# Replacing residues in an antibody against Gracilibacillus thioredoxin

The target is thiol reductase thioredoxin from Gracilibacillus: MKLMLLKTKACPKCEVVYRFLSQMDVPFQVIDLVDQQEMAESYKVMSVPTTILLDNLNRELNRCIGVNPMELEEMVHIMKKGEESHV

The starting antibody Fv, numbered sequentially along each chain: VH: EVQLVESGGSVVQPGRALRLSCAASGITSDYKQEYWVRQAPGKGLEWLGVISRLVELRYYADSVKGRFTISRDNSKNTLYLQMNSLRIEDTAVYYCAKTLYDGLKDNNGMDVWGQGTTVTVSS VL: QSVLTQPRSVSGSPGQSVTISCTGTSSDVGRYIPDSWYQQHPGKAPKFMIYDVSKRPSGVPDRFSGSKSGNTASLIISGLQAEDEADYYCSSYDLKHNWVFGGGTQLTVL

Predicted structure:
């Protein structure tokens, strides 16, 4: 599973999510949508921050729009459980 | 349109237990979190706890932690609040609420509320 | 005890505007200003009025608006109507999964 944070610079909500995920002890990719504009189109991202959980086939399992600590923690839990099991 | 209906409120003595139910109707799979909130007579709203949709993470207010437990039965679309060791100060109207899921909105507010069920703890 | 402070009451006449303030602390609430507002008529459940500081749910009249400055959020009600007489609560949450309501503000329309 992969966890992606789609953000821009100068985005206060993005910094909150970045710091929150950094404390959760999981790997996540940071995608700057100015540098990688195609990612916004590919994943239909309409606002930042957007955090997306992908399976091993790069299919979207869940997303969090903005700052929702419960949704972010849920995605981290799913990712950790998936890495501990064969499923 | 989601509708929430609480039930199970009654008059009980201190130290007793009570279980509240919150039945959801309508399209029920589109939510982020579910909550219990209470309001003592003449007082403001007090958040009691939250349960998440996917892995059922649970968090509680310090005032009820260790005494109250939130659970859910997805087959019945029903949220529960198990209240143990009830105290006189637990007398209140109890509401359930949900944050609805919208893949386009940064919403963390409680969109939908039930009408409440009354718990009275008295000797 | 709420960490969100609201005035106990405000009043206004029909057609006027009123502002209800909600001030958080500089700690966890300071990262999130109060971001949602609820209206409660006597004997009724709260109704969702504002989210994400300034956004209205579907069905909420545009005379209700929200803003923030620093740790203070404001609910602004323009063109006051008699049915706006109610209690109003602000709310916030922190990164430790705590939700909190303000103490509530009673709006009287005279």
């Amino acid at each position: 599973m992969k966890l992606m944070l789609l953000k821009t610079k100068a985005c206060p909500k993005c910094e909150v999510v970045y710091r929150f995920l950094s404390q959760m002890d999981v790997p996540f990719q940071v995608i700057d949508l100015v540098d990688q504009q195609e990612m916004a189109e590919s994943y239909k991202v309409m606002s930042v921050p957007t955090t997306i959980l992908l399976d091993n086939l790069n299919r979207e399992l869940n997303r969090c729009i903005g700052v929702n600590p419960m949704e972010l923690e849920e995605m981290v839990h799913i990712m950790k459980k998936g890495e501990e099991s064969h499923v | 349109e989601v509708q929430l209906v609480e039930s199970g409120g009654s008059v009980v003595q201190p130290g007793r237990a009570l279980r509240l139910s919150c039945a959801a109707s309508g399209i029920t799979s589109d939510y982020k979190q579910e909550y219990w909130v209470r309001q003592a007579p003449g007082k403001g709203l007090e958040w009691l706890g939250v349960i998440s949709r996917l892995v059922e993470l649970r968090y509680y207010a310090d005032s009820v932690k260790g005494r109250f437990t939130i659970s859910r039965d997805n087959s019945k679309n029903t949220l529960y609040l198990q209240m143990n060791s009830l105290r006189i100060e637990d007398t209140a109207v109890y509401y359930c609420a949900k944050t609805l899921y919208d893949g386009l909105k940064d919403n963390n507010g409680m969109d939908v509320w039930g009408q409440g069920t009354t718990v009275t703890v008295s000797s | 005890q709420s960490v969100l402070t609201q005035p106990r009451s405000v009043s206004g006449s029909p057609g006027q505007s009123v502002t209800i303030s909600c001030t958080g602390t500089s700690s966890d609430v300071g990262r999130y200003i109060p971001d949602s507002w609820y209206q409660q008529h006597p004997g009724k459940a709260p109704k969702f009025m504002i989210y994400d500081v300034s956004k209205r749910p579907s069905g909420v009249p545009d005379r209700f608006s929200g803003s923030k400055s620093g740790n203070t959020a404001s609910l602004i009600i323009s063109g006051l109507q008699a049915e706006d007489e109610a209690d109003y609560y602000c709310s916030s949450y922190d990164l430790k999964h705590n939700w909190v309501f303000g103490g509530g503000t009673q709006l009287t329309v005279l």

All structures and changes in binding here are computed predictions, not measurements.

## Heavy Arg53→His and Tyr101→Val, light Tyr32→Phe and Tyr93→Ser

These four replacements send predicted binding far below that of the starting design, our first incumbent. The mutant cannot be placed reliably on the target, so only the old contacts offer clues.

Light Tyr93, in CDR-L3, hydrogen-bonds to the backbone of target Val67 and rests against Pro69. Serine keeps a hydroxyl but has neither the reach nor the ring. The other three positions make little or no contact, which makes Ser93 a suspect, though it is not tested alone.

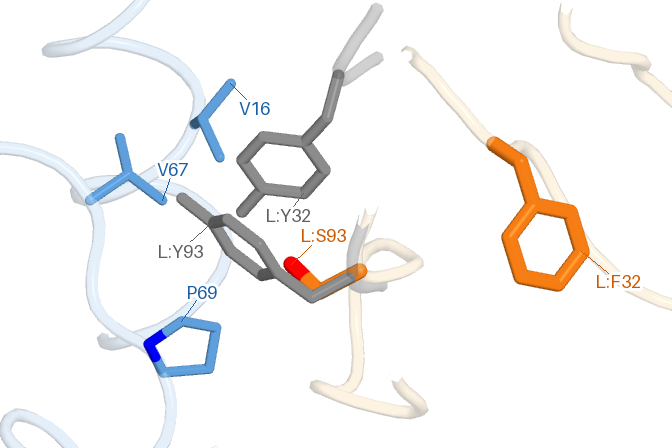
Light Tyr93→Ser and Tyr32→Phe laid onto the earlier pose near target Val16, Val67 and Pro69, with old side chains gray, new ones orange and target residues blue. Only one of the repeated predictions is pictured each time, with dashes for its possible hydrogen bonds; some don't hold up in repeat predictions, and the text doesn't count them.

## Heavy Ser52→Tyr, Gly103→Val, Asp106→Tyr and Asn108→His

With these replacements, the binder may well hold the target far less avidly, and no trustworthy pose emerges.

In the incumbent, heavy Ser52 hydrogen-bonds to target Glu74, heavy Asp106 forms a salt bridge with target Lys13, and heavy Asn108 hydrogen-bonds to target Asn68 and the Val67 backbone. Heavy Gly103 only grazes the surface. Every new side chain is larger, so crowding and lost polar partners are both plausible causes.

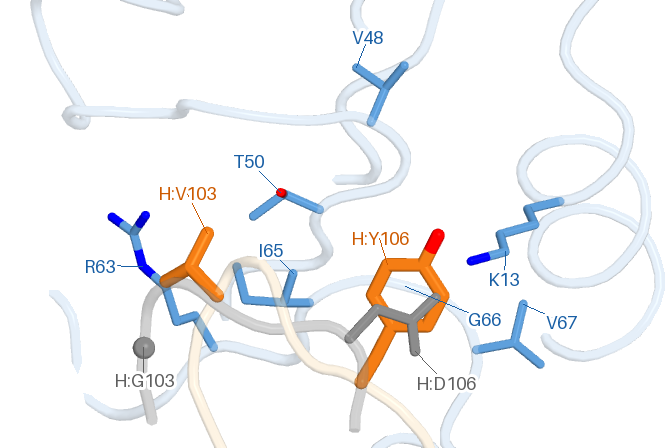
Heavy Asp106→Tyr and Gly103→Val laid onto the earlier pose, with target Lys13, Arg63, Ile65, Gly66 and Val67.

## Heavy Lys32→Arg, Gln33→Asn and Leu104→His, light Trp99→Val

Given this set, the binder will likely bind much worse than the incumbent.

In CDR-H1, heavy Arg32 gains a hydrogen bond to target Asn62 but drops the lysine's salt bridge with Glu71. Heavy Asn33, one carbon shorter than glutamine, still touches target Met70 but no longer bonds to Asn68. Light Val99 loses the tryptophan's contact with Met70, while heavy 104 stays marginal. Heavy Ser52 and Leu57 pick up Met70 contacts, apparently too little to compensate.

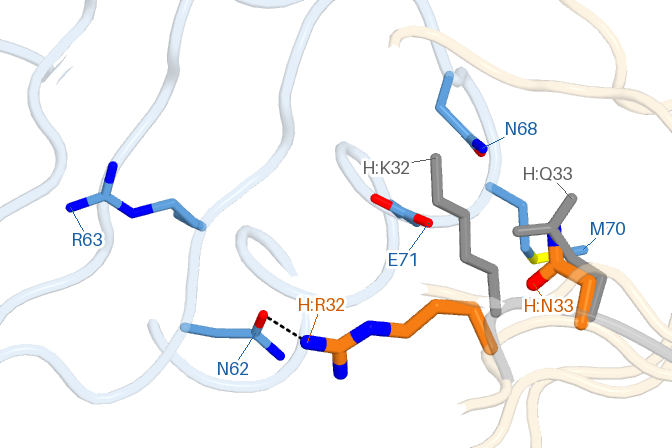
Heavy Lys32→Arg and Gln33→Asn with target Asn62, Arg63, Asn68, Met70 and Glu71.

## Heavy Leu54→Asp, Val55→Leu and Leu104→Ile

For this trio, predicted binding falls steeply, and the model settles on no dependable pose.

Heavy Leu54 and Val55, in CDR-H2, both hydrogen-bond through their backbones to target Glu74, and Val55 also nestles against target His77 and Ile78. Aspartate at 54 would bring a negative charge beside that glutamate, and a longer side chain at 55 might disturb the fit. Heavy Leu104 only brushes the target. The three effects cannot be separated here.

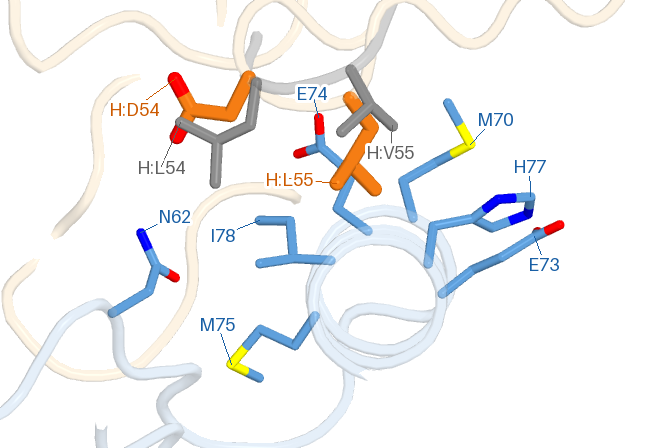
Heavy Val55→Leu and Leu54→Asp laid onto the earlier pose, with target Glu74, His77, Ile78 and their neighbors.

## Heavy Tyr101→Lys

Binding after heavy Tyr101→Lys is improved, in the prediction.

The tyrosine, in CDR-H3, only skims target Arg63 and Glu71. Lysine forms a salt bridge with Glu71 and hydrogen-bonds to target Asn62 and the Arg63 backbone. A flexible chain ending in a positive charge seems well suited to this cluster of oxygen atoms. The mutant becomes the incumbent.

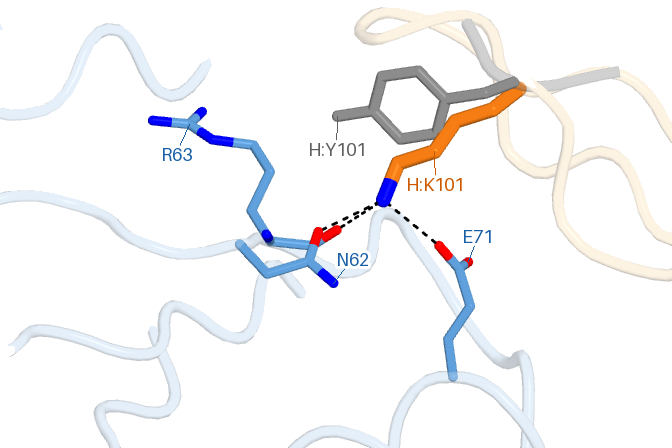
Heavy Tyr101→Lys with target Asn62, Arg63 and Glu71.

## Heavy Asn108→Gly

Heavy Asn108→Gly takes predicted binding sharply down from the incumbent.

Glycine has no amide side chain to bond with target Asn68 and the Val67 backbone. The damage also spreads: heavy Lys101 loses all three of its polar links, while heavy Ser52 gains a contact with target Met70. Asn108 probably both grips the target and holds CDR-H3 in shape, a job for which flexible glycine is poorly equipped.

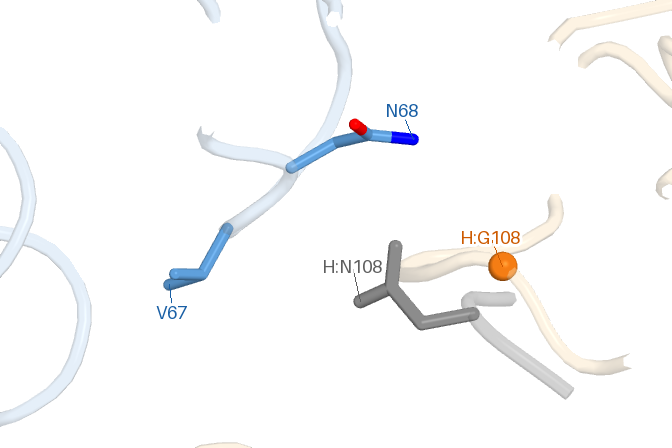
Heavy Asn108→Gly with target Val67 and Asn68.

## Heavy Leu104→Glu, light Tyr93→Ile, His97→Asn and Trp99→Pro

With these four, the binder is expected to bind far less avidly, and it adopts a different pose.

Light Tyr93, His97 and Trp99 had together covered target Val67, Pro69, Met70 and Glu73. Now light Ile93 has no steady partner, Pro99 merely grazes target Met46, and Asn97 sits by target Lys44, Glu60 and Arg63. Heavy 104 loses its contact with Met46. Changing three CDR-L3 residues at once may remove too much of the loop's footing.

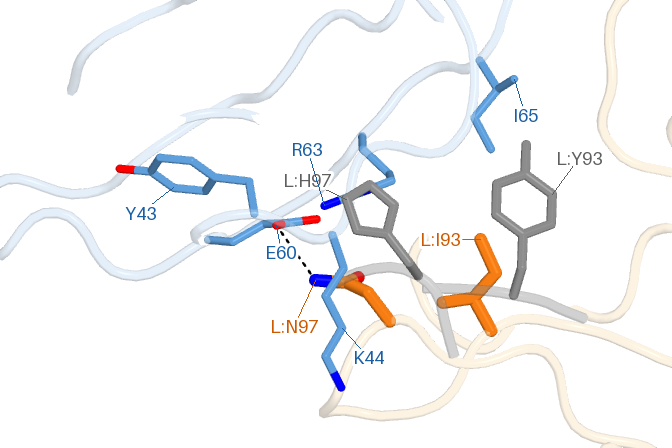
Light His97→Asn and Tyr93→Ile, with the old binder laid onto the new pose near target Tyr43, Lys44, Glu60, Arg63 and Ile65.

## Heavy Tyr59→His

If the binder is given heavy Tyr59→His, it will likely bind much as before.

Both residues lie against target Met70 and hydrogen-bond to Glu73. Either ring, with its hydrogen-bond donor, appears adequate at this CDR-H2 position. The incumbent keeps tyrosine.

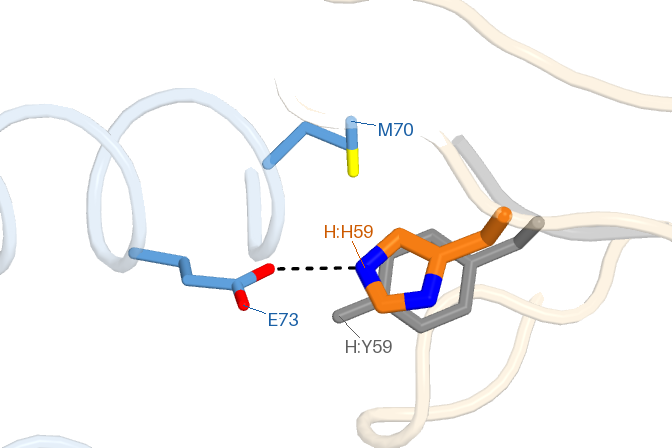
Heavy Tyr59→His with target Met70 and Glu73.

## Heavy Gly103→Asp, light Pro34→Gly and His97→Asn

With this combination, computed binding goes up.

Light Asn97 preserves the histidine's contacts with target Pro69, Met70 and Glu73, and its amide adds a hydrogen bond to the Met70 backbone. So the same replacement that appeared in the displaced mutant can fit the original site.

Heavy Asp103 only brushes target Arg63 and Ile65. Light Gly34 makes no steady contact, but its neighbor Ile33 now meets target Val67, perhaps because removing proline frees CDR-L1. Heavy Ser52 gains a contact with Met70 as light Trp99 loses one. The credit cannot be divided, and all three replacements enter the incumbent.

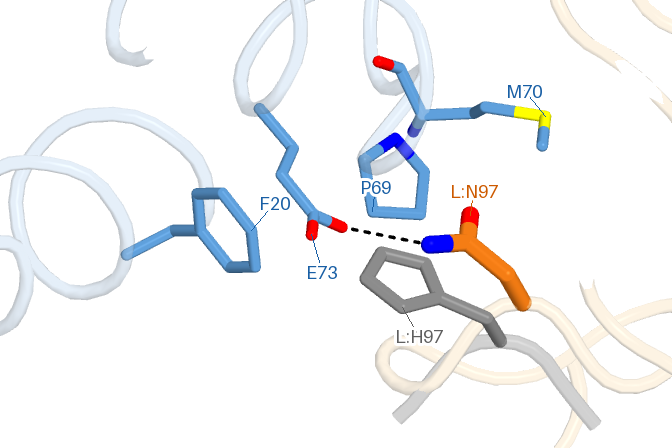
Light His97→Asn with target Phe20, Pro69, Met70 and Glu73.

## Light Asp52→Asn

Predicted binding after light Asp52→Asn is essentially unchanged.

The neutral amide gives up the CDR-L2 salt bridge with target Lys13. However, light Lys55 also stops sitting close to that lysine, so a lost attraction may be offset by a relieved repulsion. The incumbent keeps aspartate.

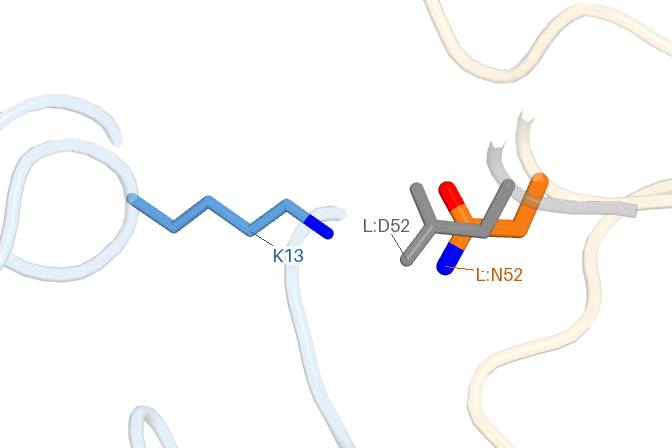
Light Asp52→Asn with target Lys13.

## Heavy Leu104→Ile

Heavy Leu104→Ile leaves modelled binding level with the incumbent.

Leucine grazes target Met46 and Ile65, and isoleucine adds only a faint touch on Ser47. Rearranging a hydrophobic side chain at this edge seems to matter little, which suggests the CDR-H2 replacements caused the earlier loss with Asp54 and Leu55. The mutant is not kept.

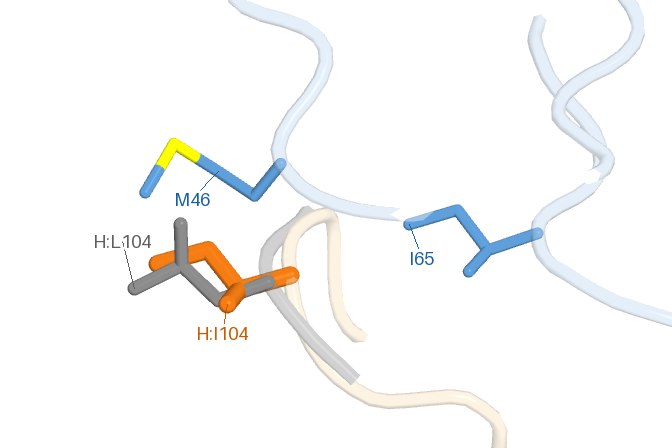
Heavy Leu104→Ile with target Met46 and Ile65.

## Heavy Asp30→Asn, Val50→Thr, Arg58→Ile and Leu104→Ile

With these replacements, the binder may well bind more avidly than the incumbent.

Heavy Ile104 now settles against target Met46, although it brought no predicted gain alone. Heavy Thr50, similar in shape to valine, keeps the contact with target Met70. Heavy Ile58 loses the arginine's slight touch on Met70, and heavy 30 has no steady contact either way. These small differences do not clearly explain the gain. All four are carried forward.

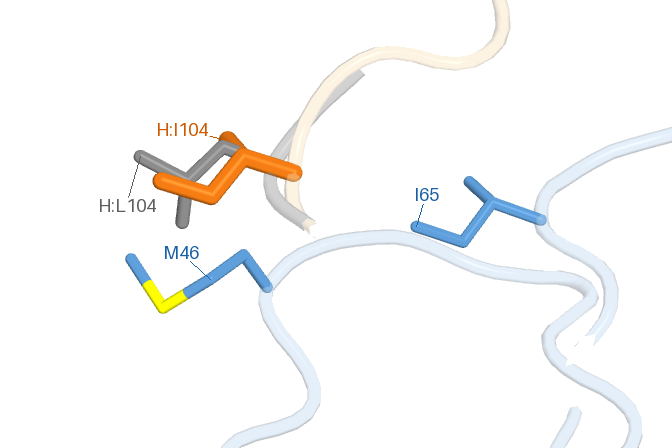
Heavy Leu104→Ile with target Met46 and Ile65.

## Heavy Arg53→Lys

Given heavy Arg53→Lys, the binder will likely bind no differently.

Both side chains are positive, and both barely reach target Glu74. Neither forms a salt bridge, so there seems little to gain or lose. Arginine stays.

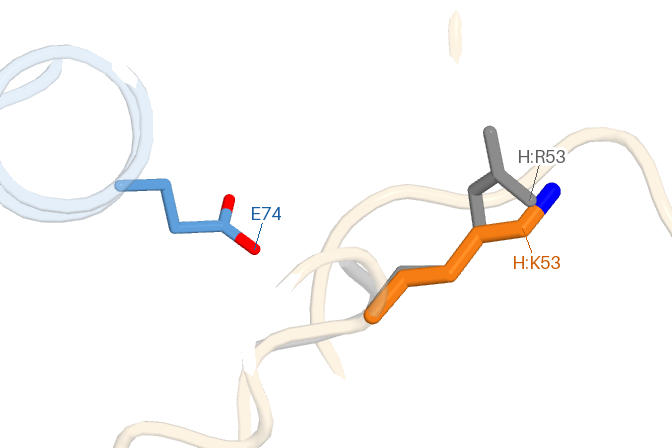
Heavy Arg53→Lys with target Glu74.

## Heavy Leu57→Ser and Asp102→Glu, light Asp94→Lys

For this set, predicted binding drops a long way, and the pose shifts.

Heavy Leu57 had lain across target Glu73 and Glu74, whereas the small serine only brushes His77. Heavy Leu54 and Val55 also lose their backbone hydrogen bonds to Glu74. Heavy 102 and light 94 make little or no contact before or after. Light Ile33 and Tyr93 find new contacts among target Pro69, Met70 and Glu73, but these apparently cannot replace the CDR-H2 grip. Leu57 may brace that loop, though it is not changed alone.

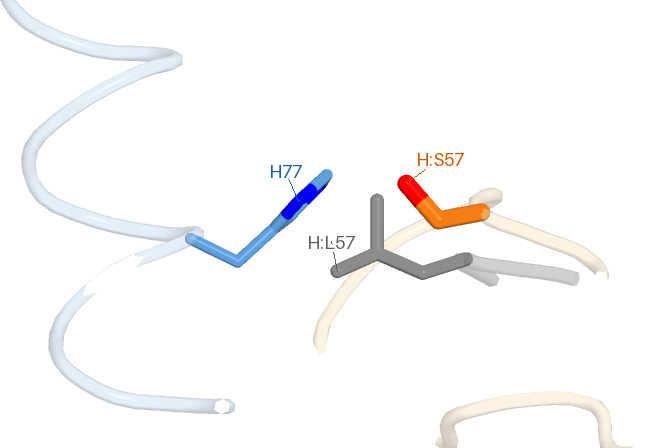
Heavy Leu57→Ser near target His77, with the old binder laid onto the new pose.

## Heavy Asp103→Tyr and Ile104→Glu, light Tyr93→Phe

Binding after these three replacements is predicted to stay about the same.

Light Phe93 keeps its ring against target Pro69 but lacks the hydroxyl that bonded to the Val67 backbone. Heavy Tyr103 gains packing against target Arg63, while heavy Glu104 loosens the contact with Met46. Gains and losses may cancel. Since serine and isoleucine at light 93 both appeared in much poorer mutants, the ring may matter more than the hydroxyl. The incumbent is unchanged.

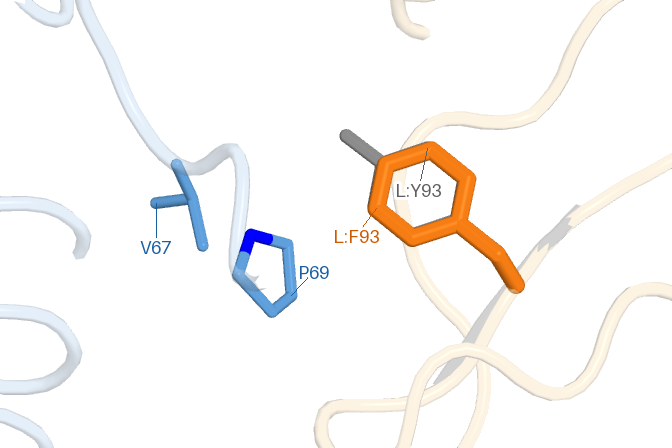
Light Tyr93→Phe with target Val67 and Pro69.

## Heavy Ile51→Pro, Ser52→Arg and Leu57→Gln, light Asp52→Glu

These replacements put predicted binding far below the incumbent, with a shift in pose.

Heavy Arg52 makes a salt bridge with target Glu73 but loses serine's hydrogen bond to Glu74, and heavy Gln57 loses leucine's packing on both. Heavy Pro51 remains peripheral, though it could strain the backbone. Light Glu52 keeps the bridge to target Lys13.

CDR-L1 gains contacts with target Val16, Phe20 and Gln23, while heavy Lys32 lets go of target Glu71 and heavy Gln33 loses its bond to Asn68. The new salt bridge seems a poor trade for the established fit, and the mutant is dropped.

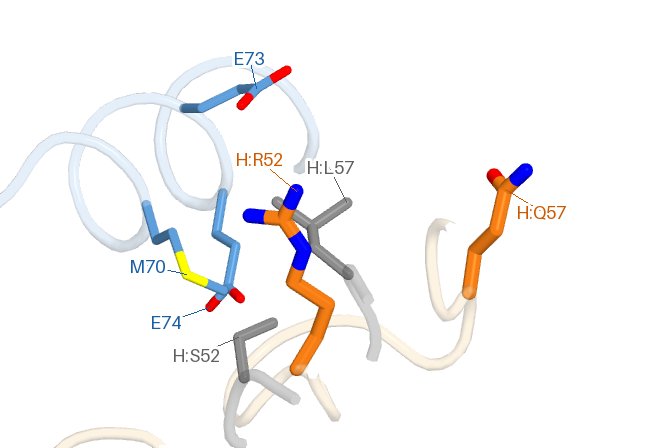
Heavy Ser52→Arg and Leu57→Gln with target Met70, Glu73 and Glu74.

## The final design and what this target wants

The best design carries heavy Asp30→Asn, Val50→Thr, Arg58→Ile, Tyr101→Lys, Gly103→Asp and Leu104→Ile, plus light Pro34→Gly and His97→Asn. It is predicted to bind far better than the start, with a confidently modelled interface.

Its sequence: VH: EVQLVESGGSVVQPGRALRLSCAASGITSNYKQEYWVRQAPGKGLEWLGTISRLVELIYYADSVKGRFTISRDNSKNTLYLQMNSLRIEDTAVYYCAKTLKDDIKDNNGMDVWGQGTTVTVSS VL: QSVLTQPRSVSGSPGQSVTISCTGTSSDVGRYIGDSWYQQHPGKAPKFMIYDVSKRPSGVPDRFSGSKSGNTASLIISGLQAEDEADYYCSSYDLKNNWVFGGGTQLTVL

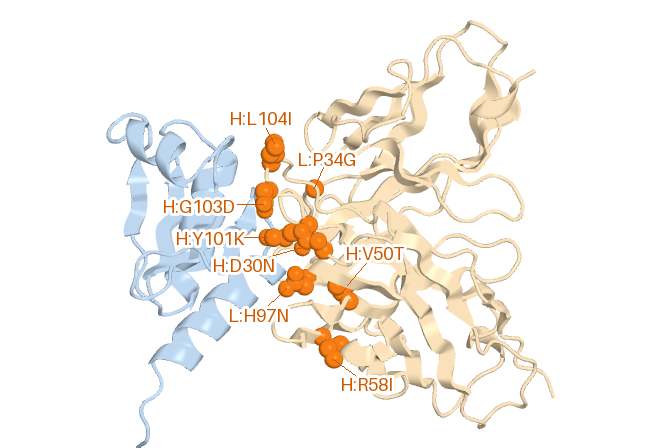
The whole final complex, with the target pale blue, the binder pale orange and side chains that differ from the start as orange spheres.

The predictions favor a binder that surrounds the target's Val67–Glu74 stretch. Single replacements give the firmest evidence: lysine at heavy 101, joining heavy Lys32 at target Glu71, and asparagine at heavy 108, bonding to target Val67 and Asn68.

Grouped replacements suggest keeping heavy Gln33 for target Asn68, a small Ser52 for Glu74, and hydrophobic Leu54, Val55 and Leu57 along that helix. Heavy 59 accepts tyrosine or histidine. On the light chain, the models favor an aromatic ring at 93, retain Leu95 against target Val16, Phe20 and Pro69, and accommodate asparagine at 97 beside Met70 and Glu73. Heavy Asp106 pairs with target Lys13, while light 52 can do without its charge, and heavy 53 and 104 allow some variation.

The predictions argue against glycine at heavy 108 and, less directly, against bulk at heavy 52, a negative charge at heavy 54, polar side chains at heavy 57 and remodelling much of CDR-L3 at once.